Varying a minibinder against a bacterial CheW-like protein

The target is a bacterial CheW-like domain-containing protein.

Target sequence: MLVLIFYLGDTMYTMKCERVREVAPMVKLKQVPHAPACFAGLFNYRGQVVPVVDLRQLIQGRPCEMRLSTRIILVDYLKEDKTPGVIGLMAERVTDAVRKSGDAFVSPGLRMPETPYLGGFVMQGNDMIQYIDLDLLRGKLQFLPMAEGGQDVPDQD

Starting binder sequence: PSKVDEQLDDIFLEMLEFQEIVIDENGEDLQGVTVNNYKKVMSKFLSKEDVDKILKINLKLGHVRIIGKYVIYGTLKDDDKMFAIIREFLEKQQ

Co-folded model of the target and the binder:
């Protein structure tokens, strides 16, 4: 199984590659008035309005540093109405995909009700790397204005 | 982060302020800035001579293209090549 390794600040995280469409560089985002702080903005991806979530803001409470290395991880998800959608997840560094066996995934049984998507880890030698469950993350993100259907994306100029 | 790393990030951020997504004849989303804005940003960090040299090198190596008024420096999958040449010139200034 392939996992993507990325950073928020100095901390390593992982997610399963099976949901990842691609890893894009930062692009100019349209700001969303009155959105939660973790919503970085919107952009037009191949004719589709894509919301972008700042994962560092969501998980650590402060925004990603904006650098040449900052990336948008584009992932597939099912919308509330079960139609397919795409979201962007902003992260500060993204490495190559790494193969892990199913045995590398561990759940210590510790549940945090506000962050259910952080309940698991991926083993790398003796280290435990925080795993992000994208299916559980979707439940947190269903409040995004664009998650319920397509809307026109304003001109990015 | 080194001083060159900081300068490169500053160039990136200023390019991002002027960035436009340009659609090519095949419907692909391309990242670009106008030639004028490219030169405006680059000239804050590099001599006019070096800005001209960097653009010529990146054009010759196929790292960028000129389409209309735009310097196209990447796609949604790959934007590193232009910045690698810029890094080399910033390093020579140290």
């Amino acid at each position: 199984m392939l996992v993507l390794i990325f950073y928020l600040g100095d901390t390593m995280y992982t997610m399963k590659c099976e949901r990842v469409r691609e890893v894009a560089p930062m692009v100019k985002l349209k700001q969303v008035p009155h959105a939660p702080a973790c919503f970085a903005g919107l952009f037009n991806y191949r004719g589709q309005v894509v919301p972008v979530v700042d994962l560092r803001q969501l998980i650590q409470g402060r925004p990603c540093e904006m650098r040449l290395s900052t990336r948008i991880i584009l992932v597939d998800y099912l919308k509330e109405d079960k139609t397919p959608g795409v979201i962007g997840l902003m992260a500060e560094r993204v490495t190559d995909a790494v193969r892990k066996s199913g045995d590398a995934f561990v759940s210590p049984g510790l549940r945090m009700p506000e962050t259910p998507y952080l309940g698991g880890f991926v083993m790398q030698g003796n280290d435990m790397i925080q795993y992000i469950d994208l299916d559980l993350l979707r439940g947190k993100l269903q409040f995004l204005p664009m998650a319920e259907g397509g809307q026109d994306v304003p001109d990015q100029d | 982060p080194s001083k060159v790393d900081e300068q490169l990030d500053d160039i990136f951020l200023e390019m991002l302020e002027f960035q436009e997504i340009v659609i090519d004849e095949n419907g692909e989303d391309l990242q670009g800035v106008t030639v004028n804005n490219y030169k405006k940003v680059m000239s804050k960090f590099l001599s006019k001579e070096d800005v001209d040299k960097i653009l010529k090198i990146n054009l010759k190596l196929g790292h960028v293209r000129i389409i209309g008024k735009y310097v196209i420096y990447g796609t949604l999958k790959d934007d590193d090549k232009m910045f690698a040449i810029i890094r080399e010139f910033l390093e020579k200034q140290q």

All structures and binding effects here are model predictions, and experiments might show something different.

The first candidate changes the binder's F to N at position 12, in helix 1, where the phenylalanine rests against target residues M26, R67 and L68. Under this mutation, predicted affinity for the target goes down sharply. The model finds no convincing bound arrangement, probably because a small polar amide is a poor partner for methionine and leucine. The starting design remains the reference, the best design so far and the one each candidate is built on.

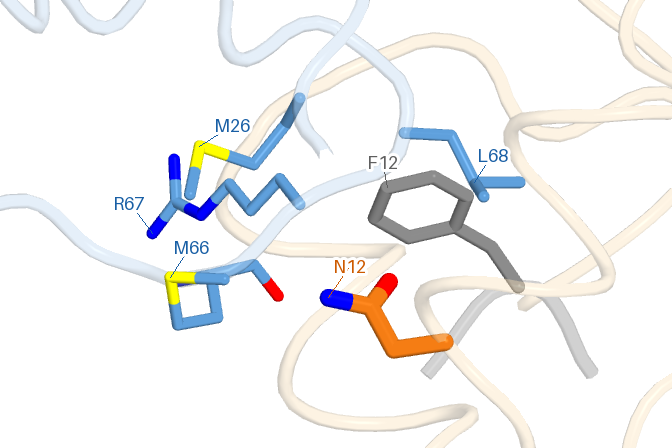
F to N at position 12, with the old side chain in gray, the new one in orange, and target residues M26, M66, R67 and L68 in blue. Dashes in these pictures mark polar contacts in a single prediction; only those that persist from model to model count as bonds in the text.

The next candidate combines L to F at position 8, I to Y at position 21, Q to A at position 31 and L to A at position 76. Binder L8 touches target L68, and binder L76 touches target Y45, while the strand residues I21 and Q31 only graze the target around V27. The predicted verdict is greatly reduced binding. No reliable complex emerges, and the loss cannot be assigned to any one mutation.

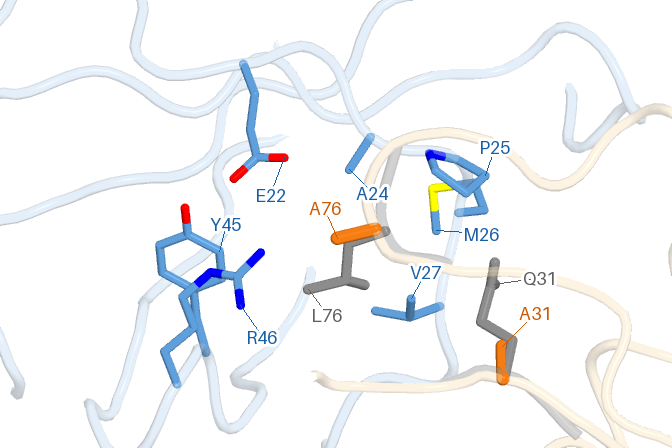
L to A at position 76 and Q to A at position 31, laid onto the reference pose near target P25, M26, V27 and Y45.

Back in helix 1, F to Y at position 12 adds a hydroxyl to the ring that meets target M26, R67 and L68. Put simply, this is predicted to make the binder stick less tightly. Its placement is uncertain, but the hydroxyl may be awkward to bury against a largely oily patch.

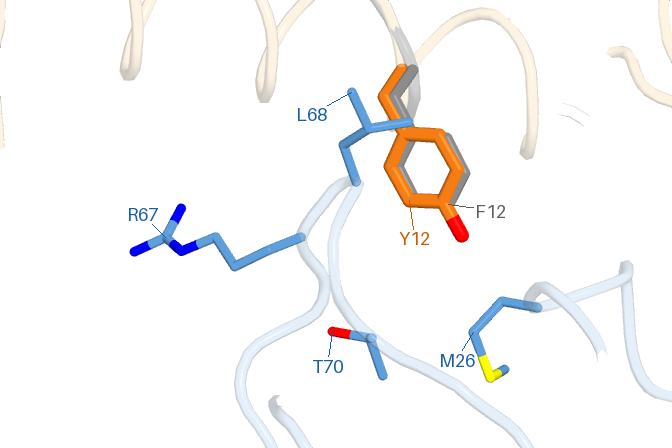
F to Y at position 12, with target M26, R67, L68 and T70.

In helix 4, D to E at position 80 lengthens the side chain that forms a salt bridge with target R71. Under this mutation, the computed affinity hardly moves. Glutamate makes the same bridge, which suggests that the charge matters more than the exact reach. The reference keeps D80.

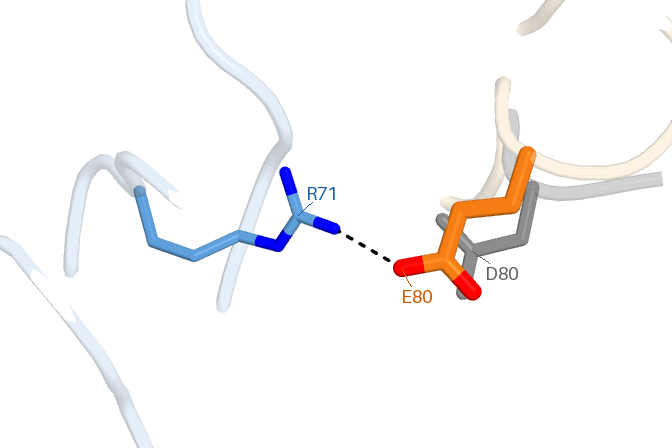
D to E at position 80, with target R71.

With A in the place of a ring, F to A at position 12 leaves just a methyl group facing target M26, R67 and L68. This binder is expected to bind far less avidly than the reference. The model cannot settle on a complex, and alanine is likely too small to cover that patch.

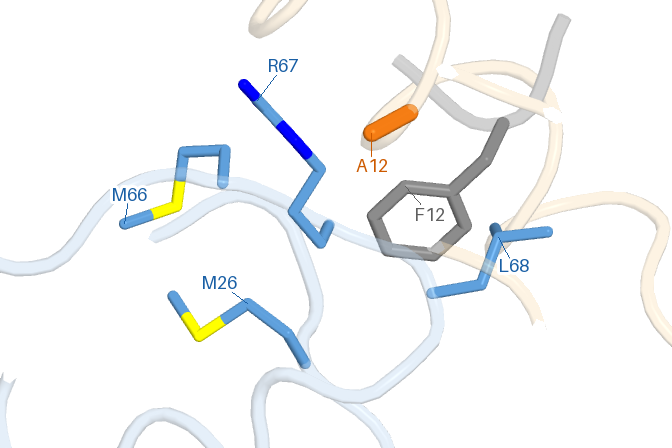
F to A at position 12, with target M26, M66, R67 and L68.

Another candidate brings together F to I at position 12, L to V at position 16, Q to N at position 31 and L to V at position 76. On the target, F12 meets M26, R67 and L68, L16 lies along M26 to K28, Q31 skims P25 to V27, and L76 meets Y45. Honestly, this mutant looks like a big step backward in the prediction, with no dependable pose. Isoleucine and valine branch close to the backbone and generally suit helices less well than leucine, which may contribute, though the four effects cannot be separated.

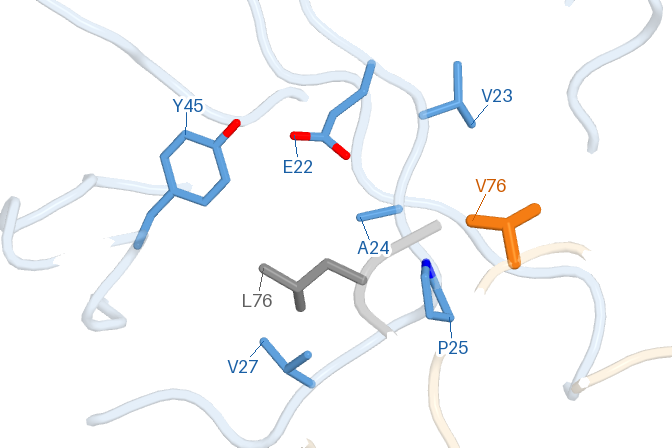
L to V at position 76, laid onto the reference pose near target E22, A24, P25 and Y45.

Next come L to M at position 13, L to W at position 16, E to I at position 28 and K to N at position 77. Binder L13 touches target M66, L16 touches target M26 to K28, and K77 touches target E22, while E28 has no lasting partner. Under these mutations, modelled affinity goes down. The bound arrangement is too uncertain for contacts to explain why.

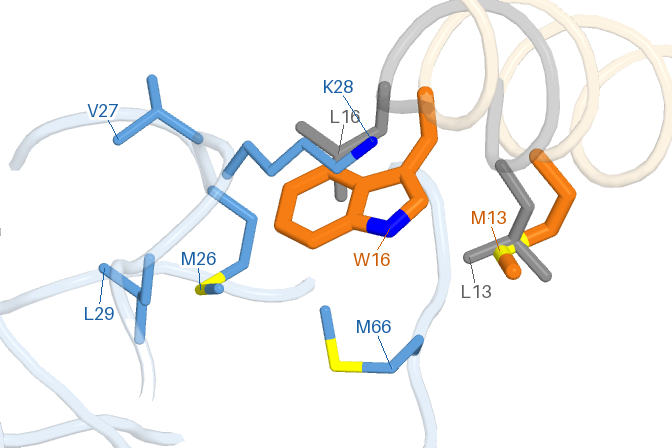
L to W at position 16 and L to M at position 13, with target M26, V27, K28 and M66.

On its own, L to I at position 76 reshapes the helix 4 side chain that leans on target Y45. The computed verdict is essentially unchanged binding. Isoleucine touches both A24 and Y45 on the target, and binder Q31 picks up target V27. However, binder L16 loses target M26, Q19 loses target V27, and D29 loses its hydrogen bond to target R46. The gains and losses may cancel, and L76 stays.

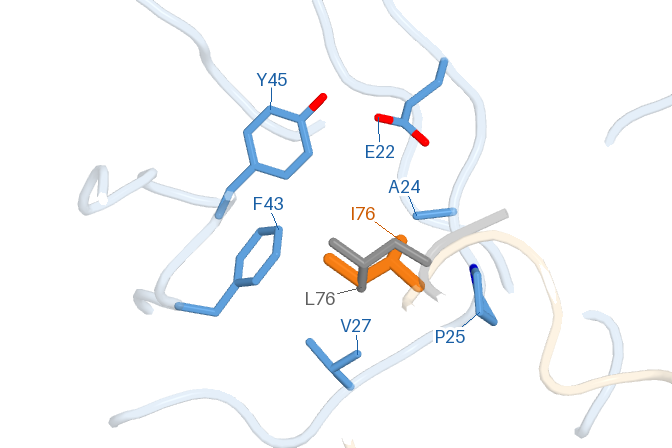
L to I at position 76, with target A24, P25, F43 and Y45.

Further along that helix, F to L at position 83 replaces a ring that sits against target L68. Put simply, the model has this binder sticking far less tightly. It offers no trustworthy pose. Since leucine is also hydrophobic, the size or flat shape of phenylalanine probably matters, either for covering target L68 or for supporting the binder's own fold.

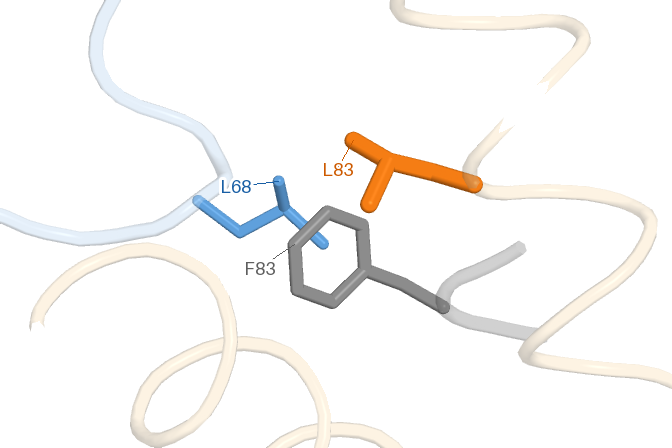
F to L at position 83, with target L68.

In strand 2, D to H at position 29 replaces an aspartate that hydrogen bonds to the backbone of target R46. Under this mutation, the predicted affinity moves upward. Histidine settles against target N44. Elsewhere, binder Q31 gains target V27 and L76 gains target E22 and A24, although L16 loses target M26. The ring may offer a better fitting surface and adjust how the binder sits. This candidate becomes the reference, and H29 is carried forward.

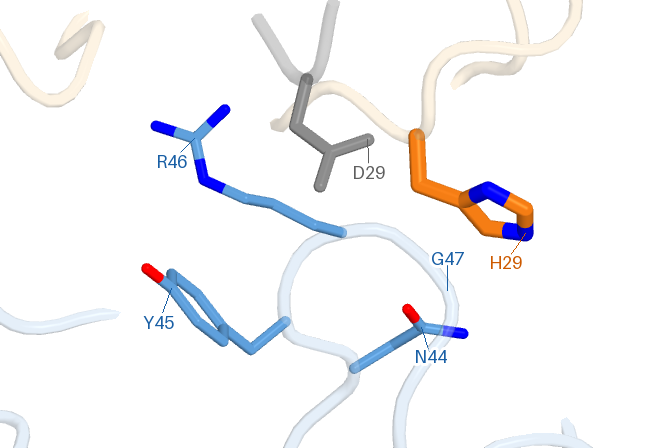
D to H at position 29, with target N44, Y45, R46 and G47.

The following candidate carries D to Y at position 9, L to W at position 16, L to I at position 76 and D to W at position 79. Binder D9 forms a salt bridge with target R67 and a hydrogen bond to the backbone of target L68, while D79 touches target P25 and pairs with R71. The two leucines meet target V27 and K28, and E22 and A24, respectively. This binder is expected to bind much less avidly than the reference. No clear complex forms in the model. Lost charge pairs and crowding by three large rings are both plausible causes.

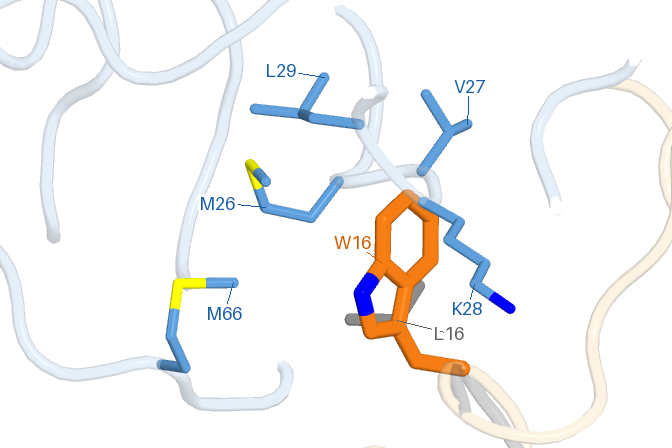
L to W at position 16, laid onto the reference pose near target M26, V27 and K28.

Then L to W at position 76 puts a large ring where leucine touches target E22 and A24. Honestly, this mutant looks like a wash in the prediction. Tryptophan keeps both partners and also reaches target P25, V27, F43, Y45 and R46. There seems to be room for bulk here, but a broader footprint does not automatically mean a better design. The reference keeps leucine.

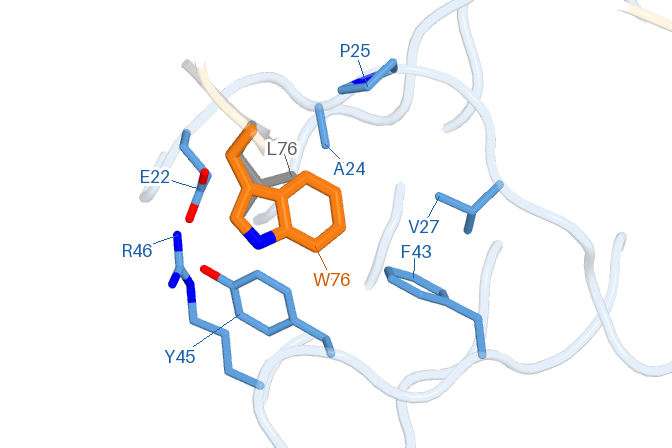
L to W at position 76, with target E22, A24, P25, V27, F43, Y45 and R46.

Another combination is Q to V at position 19, I to K at position 21, D to L at position 80 and F to T at position 83. The binder's loop residue Q19 touches target V27 and hydrogen bonds to the backbone of K28. Binder I21 brushes target N44, D80 pairs with target R71, and F83 meets target L68. Under these mutations, predicted affinity goes down steeply, and the binder cannot be placed reliably. The new side chains can supply neither that hydrogen bond, nor the salt bridge, nor the ring, and any of those losses could matter.

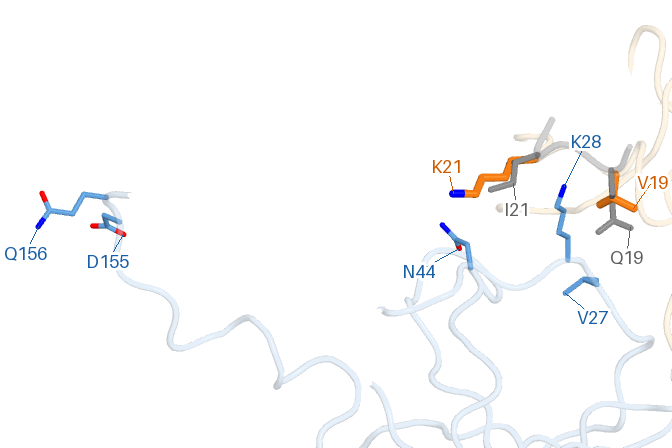
Q to V at position 19 and I to K at position 21, with target V27, K28 and N44.

Returning to strand 2, H to N at position 29 swaps the ring lying against target N44 for a small amide. The model's verdict is reduced binding. Asparagine hydrogen bonds to the backbone of target N44 and R46, yet, like aspartate, it trails histidine. The ring's fit appears to be worth more here than those bonds, and H29 stays.

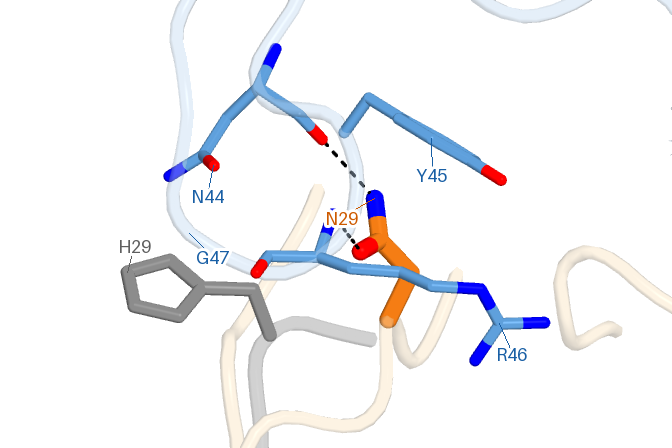
H to N at position 29, with target N44, Y45, R46 and G47.

In a binder loop, Y to Q at position 73 changes a residue that makes no consistent contact with the target. Put simply, this is predicted to make the binder stick much more tightly. Glutamine lies against target P25 and hydrogen bonds to the backbone of M26. Binder F12 also gains target M66, Q31 gains a hydrogen bond to the backbone of target N44, and L76 trades target E22 for V23. The flexible amide likely anchors a stretch of backbone that tyrosine did not engage. This is the new reference, carrying H29 and Q73.

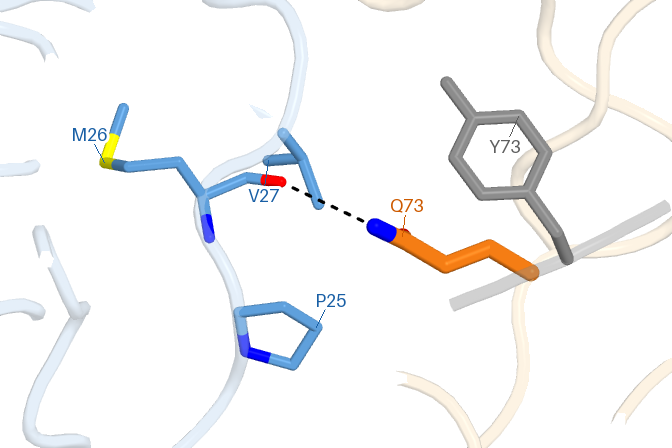
Y to Q at position 73, with target P25, M26 and V27.

Now L to W at position 16 appears alone, replacing the helix 1 leucine that touches target V27 and K28. Under this mutation, the computed affinity moves a long way downward. Tryptophan touches target M26 as well as V27 and K28, but binder Q19 loses its packing against V27 and K28, and H29 loses target G47. The bulky ring probably displaces its neighbors. It may also have hurt the earlier combinations that included it.

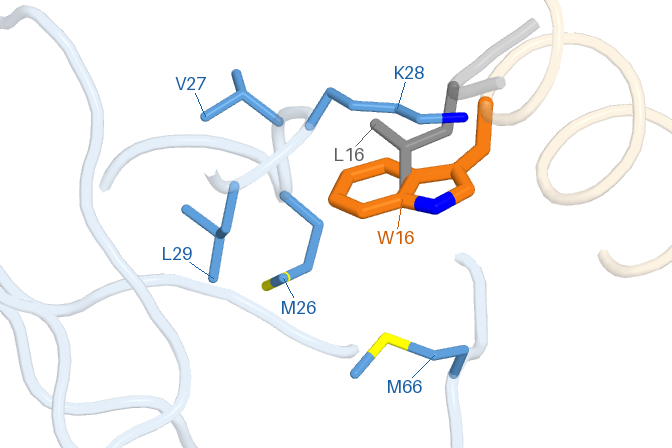
L to W at position 16, with target M26, V27, K28, L29 and M66.

In helix 4, L to Q at position 76 puts a polar group where leucine now meets target V23, A24, P25 and R71. This binder is expected to bind less avidly than the reference. Glutamine loses V23 while keeping the others. Given that isoleucine and tryptophan were tolerated in earlier references, this site seems to care more about hydrophobic character than exact shape.

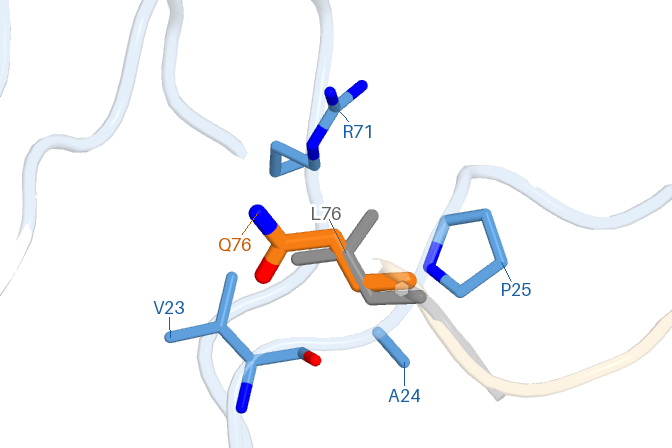
L to Q at position 76, with target V23, A24, P25 and R71.

The next candidate combines F to L at position 12, I to V at position 21, E to D at position 28 and D to S at position 79. Binder F12 contacts target M26, M66, R67 and L68, and D79 contacts target P25, while I21 and E28 just skim target N44 and R46, respectively. Honestly, this mutant looks like an improvement in the prediction. Binder V21 now rests against target N44, S79 keeps target P25, and D28 has no regular partner. L12 only grazes target R67 and L68, so the contacts do not readily explain the gain, and no single mutation can take the credit. Leucine may retain enough hydrophobic bulk in this setting. All four mutations are kept.

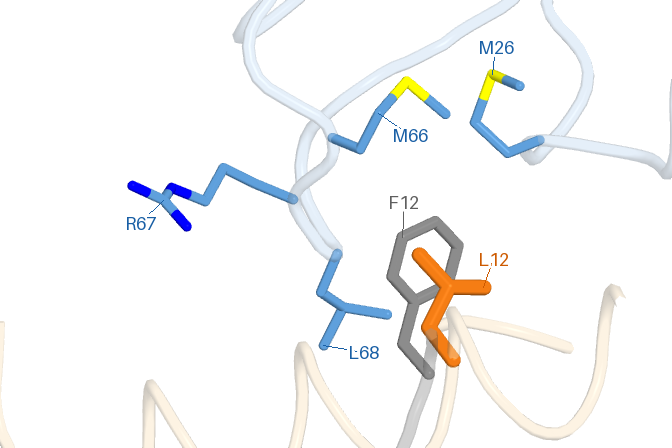
F to L at position 12, with target M26, M66, R67 and L68.

That candidate is the best overall. It differs from the start by carrying L12, V21, D28, H29, Q73 and S79, and it is predicted to bind far better, with a confidently modelled interface.

Final binder sequence: PSKVDEQLDDILLEMLEFQEVVIDENGDHLQGVTVNNYKKVMSKFLSKEDVDKILKINLKLGHVRIIGKYVIQGTLKDSDKMFAIIREFLEKQQ

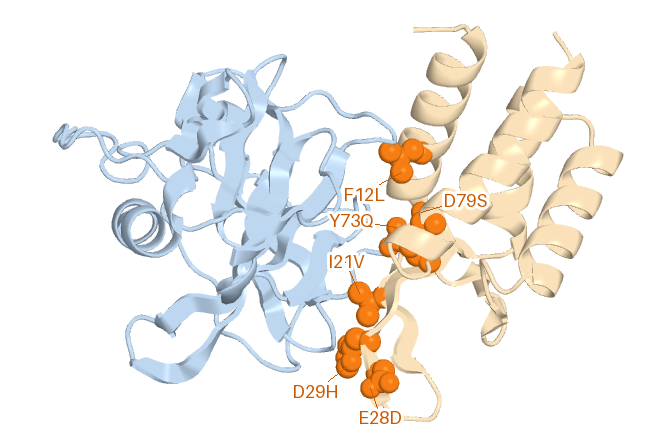
The whole final complex, with the target in pale blue, the binder in pale orange, and side chains that differ from the start as orange spheres.

Against this target, the predictions favor a binder that engages the loop from P25 to K28, the region around N44, and the stretch from M66 to R71. The clearest gains come from glutamine at binder position 73, which reaches the backbone of target M26, and histidine at position 29, which lies against target N44. Binder E17, Q19 and Q31 add hydrogen bonds, and the acids D9 and D80 pair with target R67 and R71. Of those five, only position 80 was varied alone, and either acid serves there.

The predictions also favor hydrophobic side chains sized to their sites. Binder L8 and F83 cover target L68, with phenylalanine strongly preferred to leucine at position 83, and L13 covers target M66. Position 16 favors leucine, while position 76 accepts leucine, isoleucine or tryptophan. Position 12 works with phenylalanine or, alongside the other final mutations, leucine. The choices to avoid, by these predictions, are alanine, asparagine or tyrosine at position 12, tryptophan at 16, aspartate or asparagine at 29, and glutamine at 76.